Shaping a minibinder against a winged helix-turn-helix regulator

The target is a winged helix-turn-helix transcriptional regulator from Methanomassiliicoccales, possibly just one domain of the full protein.

Target sequence: MAVEGNGGPGEGNCSLPKEVADGLRDAGGREGLLSRIPDKDTLKAISDRHQALSDPVRLQIVHLLGASELCPCVLKDLTGLTDSKLSYHLSILEKAKLTEWRQNKNWRVYRLTDLGRSYLDGMII

The site is mostly helical. It includes a polar stretch from Thr82 to Ser87, the greasier side chains of Tyr88 and Ile92, and the positive charges of Lys95 and Arg108. The binder is a helical protein of 66 residues.

Starting binder: DEEEDLKEFLEDLKEEAKEAIENGDDEKVKEIFKMINEFYDDFDIDDPELYEILEELKDLLDDYLS

Co-folded model of the target and the binder:
Amino acid sequence: MAVEGNGGPGEGNCSLPKEVADGLRDAGGREGLLSRIPDKDTLKAISDRHQALSDPVRLQIVHLLGASELCPCVLKDLTGLTDSKLSYHLSILEKAKLTEWRQNKNWRVYRLTDLGRSYLDGMII
Amino acid sequence: DEEEDLKEFLEDLKEEAKEAIENGDDEKVKEIFKMINEFYDDFDIDDPELYEILEELKDLLDDYLS
């Protein structure tokens, strides 16, 4: 529905239905709503995590690591990736803080971080 | 974006290669060299900047391994 411009608070030329205008005022107006936005660094971090998960291969890796800690050799076998492609995808997930690894003798053992687990558990399938 | 992610990955890999060379870790250098050769086939690299980073890294590893 187009809204006639009659100069509602904080909206410039945008007029609003009464219920919306009342709700906006009750929320503290423009400043009230803006105060609910996380800071730019937080929004960037959230965005980067979603970008890291916005790839079917990386989703596959996350689901595999959700079931068990794994070494790159097992991940490579299960995903069918080359060393270069696997290393690339793992680097993106690690940089987004969704996965991590520890050294166990000659193996790097990958696992989900607590953050990665939260994102996996929150996925709607 | 994916090209920026590739650039960052290659820059990190270049630093890892420099550390391996400084430490004389020949097995790590050979591992990275193999990965770089796979990279040319595995990714569709159109960006001249990505090509430049790849060539620098390959030259660095070739010089060490020669």
């Amino acid at each position: 529905m187009a809204v006639e411009g009659n100069g509602g608070p904080g909206e410039g030329n945008c007029s609003l239905p009464k219920e919306v205008a009342d709700g906006l005022r009750d929320a503290g107006g423009r400043e009230g709503l803006l105060s609910r936005i996380p800071d730019k660094d937080t929004l960037k971090a959230i965005s980067d995590r979603h970008q890291a998960l916005s790839d079917p291969v990386r989703l596959q890796i996350v689901h595999l690591l959700g079931a068990s800690e794994l070494c790159p050799c097992v991940l490579k076998d299960l995903t069918g990736l080359t060393d270069s492609k696997l290393s690339y995808h793992l680097s993106i997930l690690e940089k987004a803080k969704l996965t991590e690894w520890r050294q166990n003798k000659n193996w790097r053992v990958y696992r989900l971080t607590d953050l990665g687990r939260s994102y996996l558990d929150g996925m709607i399938i | 974006d994916e090209e920026e992610d590739l650039k960052e990955f290659l820059e990190d890999l270049k630093e890892e290669a420099k550390e391996a060379i400084e430490n004389g870790d020949d097995e790590k250098v050979k591992e990275i060299f193999k990965m770089i050769n796979e990279f040319y086939d595995d990714f569709d690299i159109d960006d001249p900047e990505l090509y430049e980073i790849l060539e620098e890294l390959k030259d660095l590893l070739d010089d060490y391994l020669s």

Nothing here is measured: every structure and every change in binding is a prediction. Each trial makes substitutions in the baseline, the best binder so far, and is compared with it.

Problem: What does Glu8→Asp/Glu31→Arg do to the starting binder?

Solution: Computed binding goes up, and both substitutions enter the baseline. In the binder's first helix, Glu8 rests against the target's Lys95 and forms a salt bridge with it; the shorter Asp keeps only the bridge. Position 31, in the second helix, makes no lasting contact before or after. These contacts do not explain the gain.

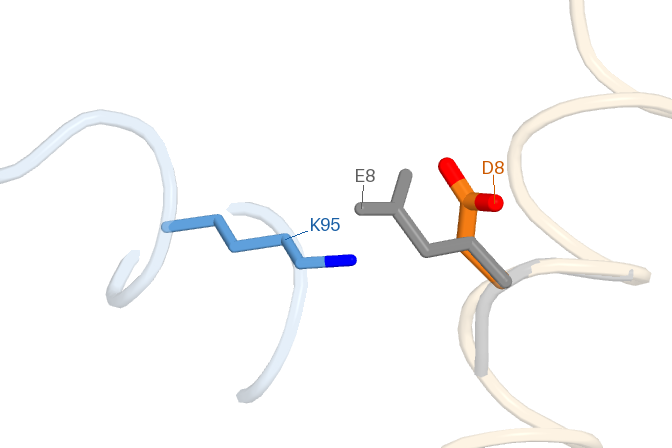
Glu8→Asp beside Lys95, with the old side chain in gray, the new one in orange and the target in blue. Here and below, any dashes link polar atoms that lie close in one sampled model; the description keeps to bonds found in a majority of the models.

Problem: How does the binder fare with Asp5→Ser/Glu38→Ile?

Solution: Computed binding goes down sharply, and no reliable complex emerges. In the baseline, Asp5 lies against the target's Tyr88 and Ile92, while Glu38 hydrogen bonds to the target's backbone at Asp83 and Ser84. Ser offers less surface, and an Ile side chain cannot accept hydrogen bonds. Either loss could matter.

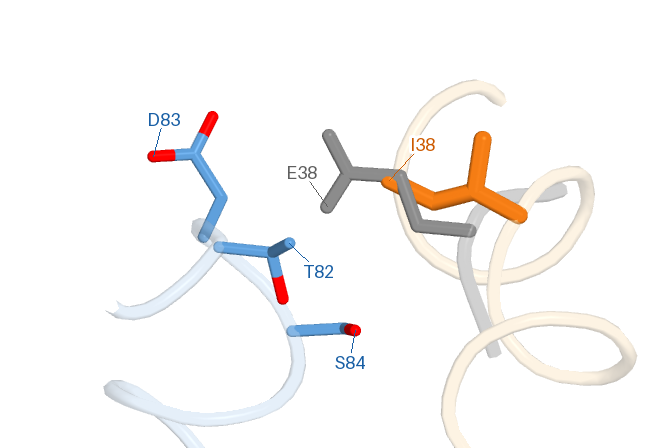
Glu38→Ile with the target's Thr82, Asp83 and Ser84.

Problem: What follows from Asp12→Glu/Glu38→Arg/Phe39→Asn/Phe43→Leu?

Solution: Computed binding goes far down, leaving the binder's placement uncertain. All four original residues touch the target: Asp12 pairs with Lys95, Glu38 holds the backbone, Phe39 meets Ser84, and Phe43, in a loop, covers Lys85 and Tyr88. Arg might seem a better neighbor for the target's acidic Asp83, but it donates hydrogen bonds where Glu accepts them. The blame cannot be divided among the four.

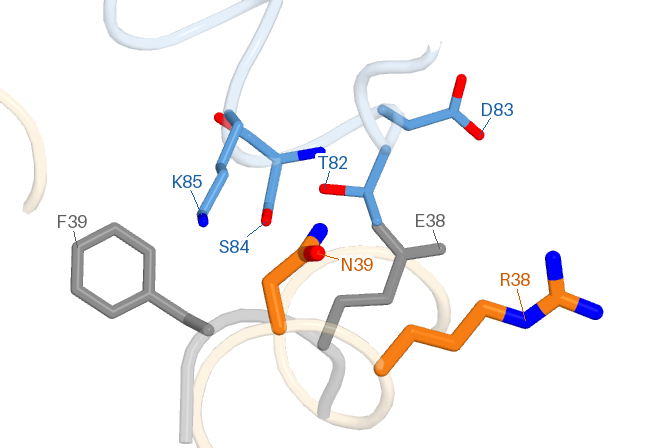
Glu38→Arg/Phe39→Asn laid onto the baseline's pose, near target residues Thr82 to Lys85.

Problem: Where does Lys34→His/Asp47→Ser lead?

Solution: Up goes computed binding, and this variant becomes the baseline. Lys34, in the second helix, forms a salt bridge with the target's Asp83 but also sits near its positive Lys76. His trades the bridge for close contact with Asp83 and, being mostly neutral, may ease the repulsion. Loop position 47 has no regular partner on the target in either form.

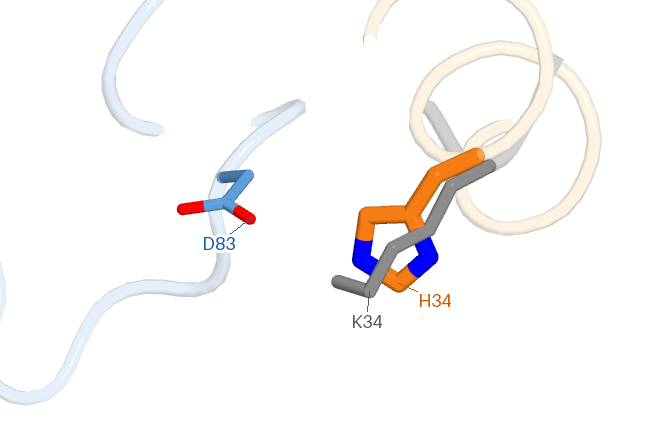
Lys34→His next to the target's Asp83.

Problem: What is the effect of Leu6→Val/Glu16→Gln/Glu38→His/Phe39→Thr?

Solution: Computed binding goes down steeply, with no trustworthy pose. The binder's Leu6 leans on the target's Tyr88, and Val has less reach. Glu16 and Phe39 only graze the target's Arg108 and Ser84, respectively. Glu38 has more to lose, lying against the target's Thr82 as well as bonding to its backbone, so it is a plausible but unproven culprit.

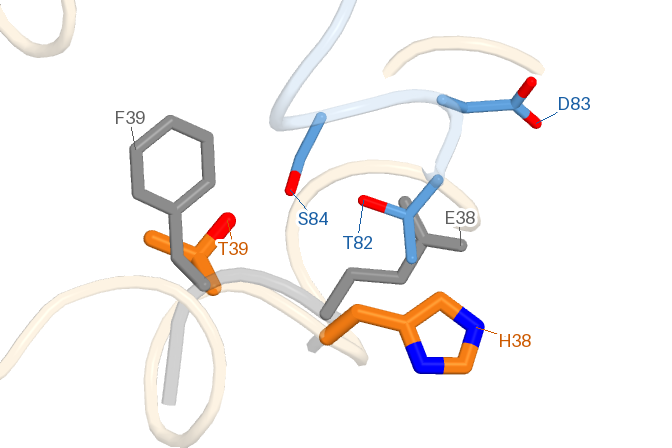
Glu38→His/Phe39→Thr by the target's Thr82, Asp83 and Ser84.

Problem: What happens with Leu6→Phe/Lys28→Thr?

Solution: Computed binding goes down. Phe6 still meets the target's Tyr88, but the binder's Asp5 loses touch with Ile92, perhaps because the ring nudges the first helix. Thr28 removes a positive charge near the target's Arg108, yet the binder's Arg31 now approaches that residue, so one repulsion replaces another.

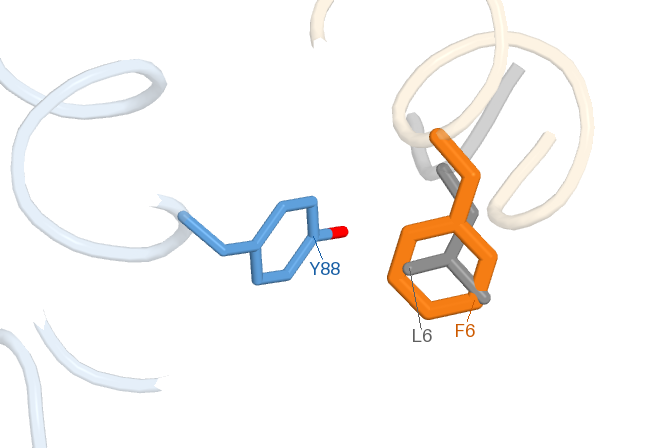
Leu6→Phe against the target's Tyr88.

Problem: And Leu6→Phe/Asp42→Met?

Solution: This time computed binding goes down a long way, and the model finds no convincing arrangement. Asp42, late in the second helix, hydrogen bonds to the target's Thr82 and Ser84 and nestles against Thr82 and Lys85. Met is a poor partner for hydroxyl groups. The previous trial also carries Phe6 and suffers less, which points toward Asp42 without isolating it.

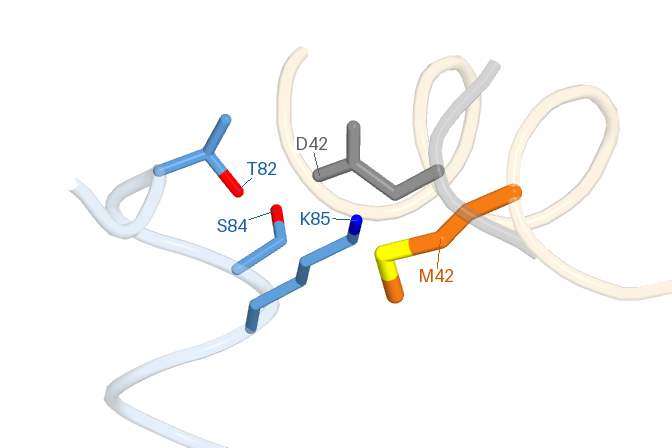
Asp42→Met among the target's Thr82, Ser84 and Lys85.

Problem: How does Phe9→Trp/Asp12→Glu/Glu16→Met/Glu38→Leu compare with the baseline?

Solution: Computed binding goes down by a wide margin. Phe9 sits on the target's Ser87, Tyr88 and Ser91; the larger Trp reaches Ser84 and hydrogen bonds to Ser87, but leaves Ser91. Glu12 gives up the salt bridge to the target's Lys95 and lands near its negative Glu94, while Met16, like Glu, only skims Arg108.

Leu38 touches the target's Ser84 without the backbone hydrogen bonds, and the binder's Asp42 also loses its bond to that serine. The new contacts apparently cannot repay the lost polar ones.

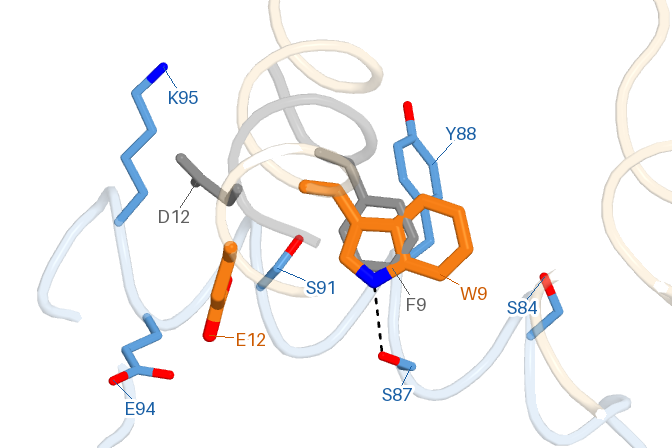
Phe9→Trp/Asp12→Glu with the target's Ser84, Ser87, Tyr88, Ser91, Glu94 and Lys95.

Problem: What comes of His34→Phe/Met35→Val?

Solution: The pair sends computed binding far down. Phe34 still contacts the target's Asp83, but offers its carboxylate no polar partner. Met35 spans the target's Asp83 and Ser84, whereas Val reaches only Ser84. Such modest contact changes do not fully account for so large a drop.

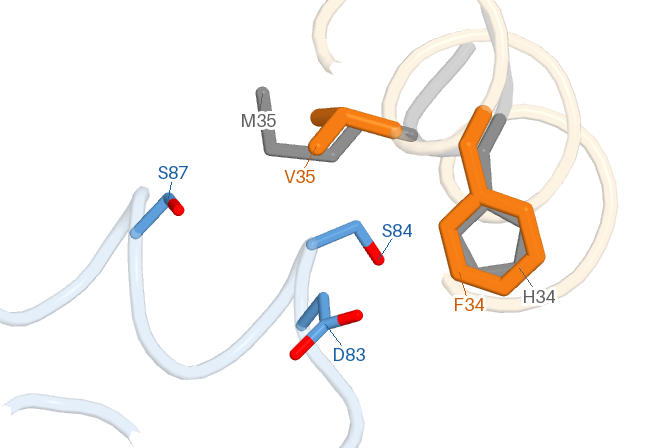
His34→Phe/Met35→Val facing the target's Asp83, Ser84 and Ser87.

Problem: Which way does Asp1→Lys/His34→Asp move the prediction?

Solution: Computed binding goes down. At the binder's tip, Lys1 settles against the target's Gln51, which Asp only brushes. Asp34, however, no longer holds the target's Asp83, and neighboring Met35 loses that contact too. Repulsion between the two aspartates is a likely reason.

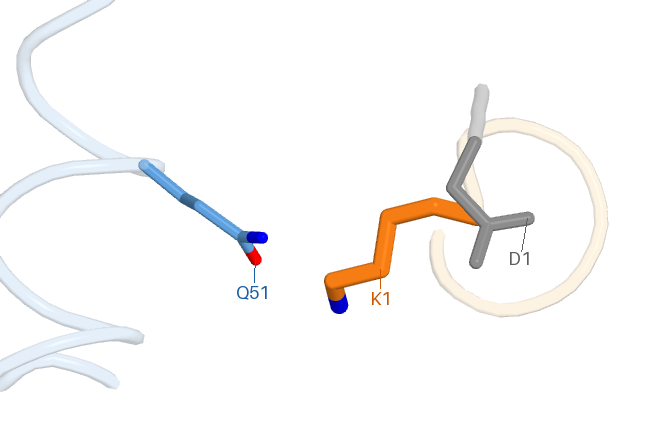
Asp1→Lys near the target's Gln51.

Problem: What does Asp12→Ser/Met35→Gln bring?

Solution: It brings computed binding down. Ser12 cannot keep the salt bridge to the target's Lys95, although the binder's Asp8 picks it up. Gln35 hydrogen bonds to the target's Ser87 instead of lying across Asp83 and Ser84, and the binder's Asp42 lets go of Ser84. Nonpolar contact may suit position 35 better than an added hydrogen bond.

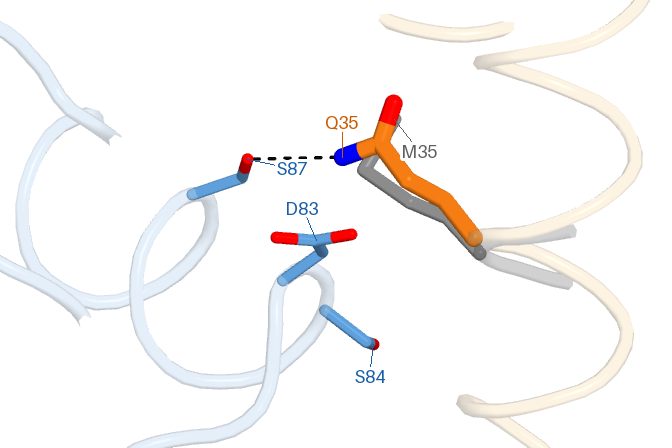
Met35→Gln alongside the target's Asp83, Ser84 and Ser87.

Problem: How does the interface respond to Phe9→Tyr/Glu38→Val?

Solution: Computed binding goes down heavily, and the docking becomes unreliable. Tyr adds a hydroxyl to a ring already fitted against the target's Ser87, Tyr88 and Ser91, where room may be scarce. Val38 cannot make Glu's hydrogen bonds to the target's backbone. Either substitution, or both, could be responsible.

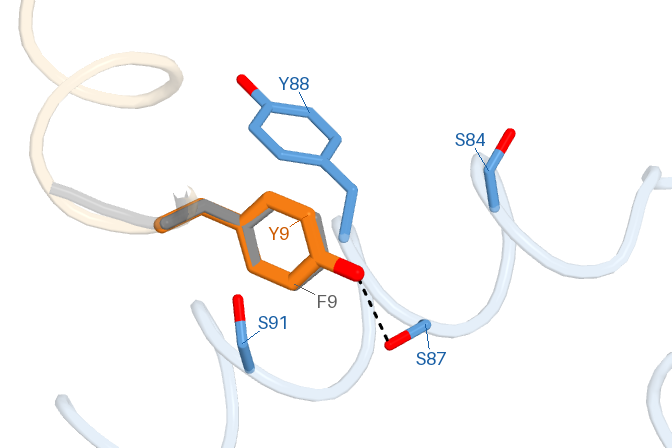
Phe9→Tyr with the target's Ser84, Ser87, Tyr88 and Ser91.

Problem: What about Glu2→Pro/Glu22→Ala/Ile36→Val/Glu55→Asp?

Solution: Computed binding holds about level, so the baseline stays. Position 2 has only glancing contact with the target's Tyr88 in either form, and proline is often tolerated at the start of a helix. The other three positions, one in each binder helix, make no persistent contact with the target.

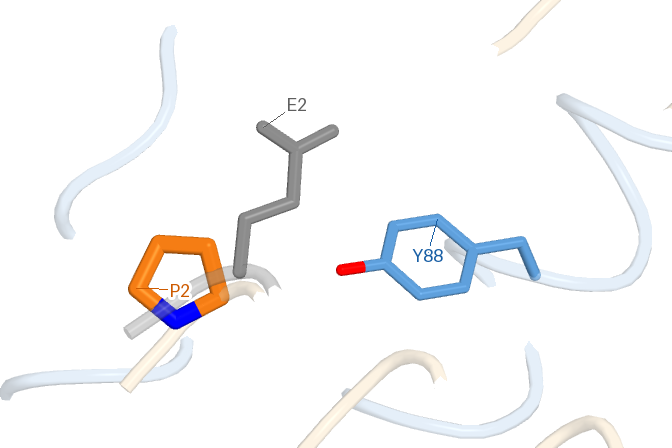
Glu2→Pro near the target's Tyr88.

Problem: What is the result of Leu6→Met/Lys28→Glu/Met35→Ile/Asp63→Ala?

Solution: Computed binding goes up, and all four carry forward. Glu28 turns a repulsion with the target's Arg108 into a salt bridge, an attraction Thr could not offer, although the binder's Arg31 also comes close to that arginine. Flexible Met6 keeps the contact with the target's Tyr88, and Ala63, in the third helix, stays out of the interface.

Ile35 gives up the target's Asp83 but stays against Ser84. That serine now hydrogen bonds to the binder's backbone at positions 35 and 39 instead of to Asp42. The charge reversal is an appealing explanation for the gain, but it is not tested alone.

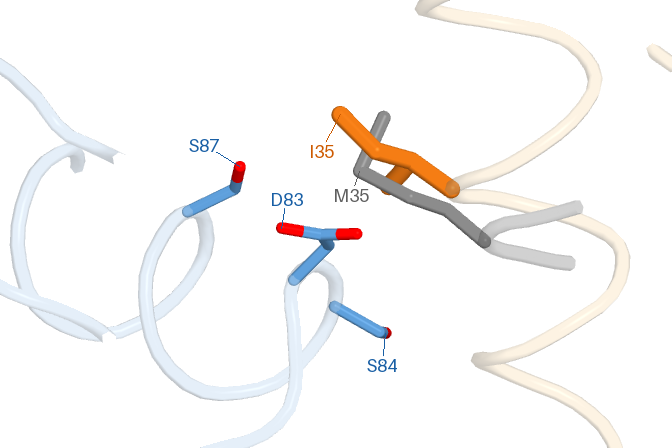
Met35→Ile opposite the target's Asp83, Ser84 and Ser87.

Problem: How does Asp5→Tyr/Phe39→Met turn out?

Solution: Computed binding goes up, giving a new baseline. Tyr5 keeps Asp's contacts with the target's Tyr88 and Ile92, extends to Gln51 and hydrogen bonds to the backbone of Ala52. A long ring with a polar tip plausibly suits this mixed surface.

Position 39 loses its backbone bond to the target's Ser84, and the binder's Glu38 no longer presses on that serine. Meanwhile Asp42 regains its hydrogen bond to it, and the binder's Glu2 gains one to the target's Tyr88.

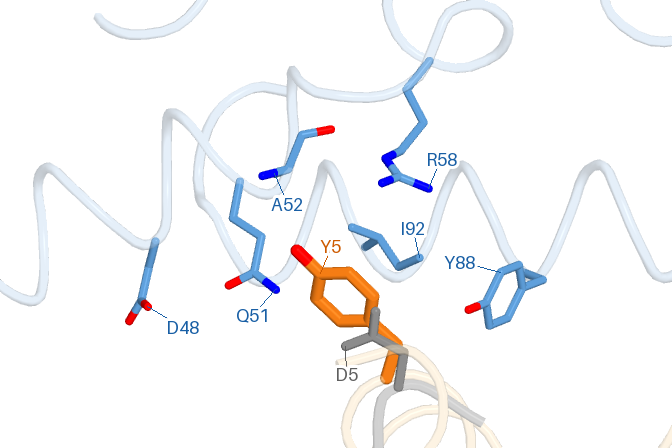
Asp5→Tyr amid the target's Asp48, Gln51, Ala52, Arg58, Tyr88 and Ile92.

Problem: What does Tyr5→Leu/Phe9→Leu change?

Solution: Computed binding goes down drastically, with no dependable pose. Both original rings lie against the target's Tyr88. Leucine keeps their hydrophobic character but lacks their flat faces and Tyr's hydroxyl, suggesting that shape matters here as well as greasiness.

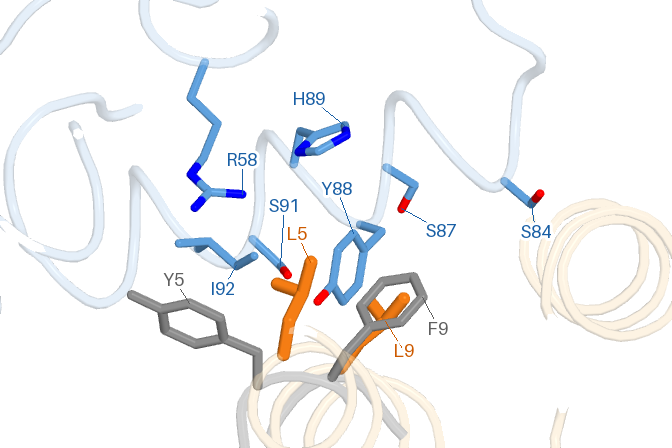
Tyr5→Leu/Phe9→Leu laid onto the baseline's pose, with target residues including Ser87, Tyr88, Ser91 and Ile92.

The best design overall is the baseline reached with Asp5→Tyr/Phe39→Met. Its computed binding is far above that of the start, and its interface is predicted with confidence.

Final binder: DEEEYMKDFLEDLKEEAKEAIENGDDEEVKRIFHIINEMYDDFDIDSPELYEILEELKDLLDAYLS

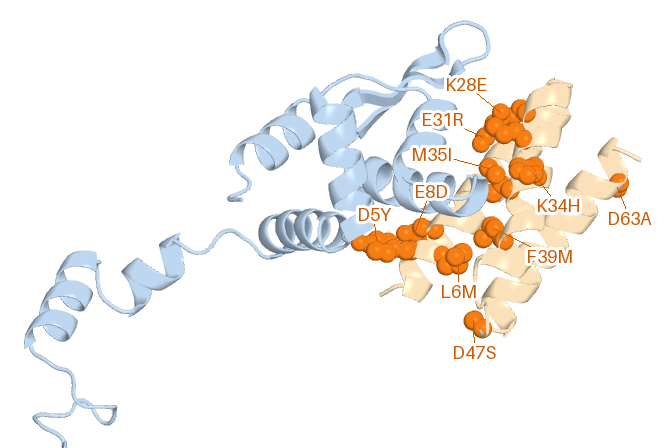
The final complex, with the target in pale blue, the binder in pale orange and side chains that differ from the start as orange spheres.

What does this target want? Because substitutions come in groups, each preference is an inference. The predictions favor surrounding its Tyr88 with the binder's Tyr5, Met6, Phe9 and Phe43. Position 5 appears to suit an aromatic ring with a hydrogen-bonding tip, and position 6 a flexible nonpolar chain. At position 9, every variant that replaces Phe fares much worse.

Along the target's Thr82 to Lys85, they favor carboxylates at binder positions 38 and 42, a polar His at 34 and a nonpolar Ile or Met at 35. Glu38 sits near the target's like-charged Asp83, yet all five replacements come with large computed losses, so its backbone hydrogen bonds probably outweigh the repulsion. The target's positive residues are best met with acids: Asp12 for Lys95, and Glu16 and Glu28 for Arg108.

The predictions argue against replacing Glu38 or Asp42, swapping the interface rings for leucine, or putting an acid at position 34. A newly gained contact is no guarantee of stronger computed binding when established ones disappear with it.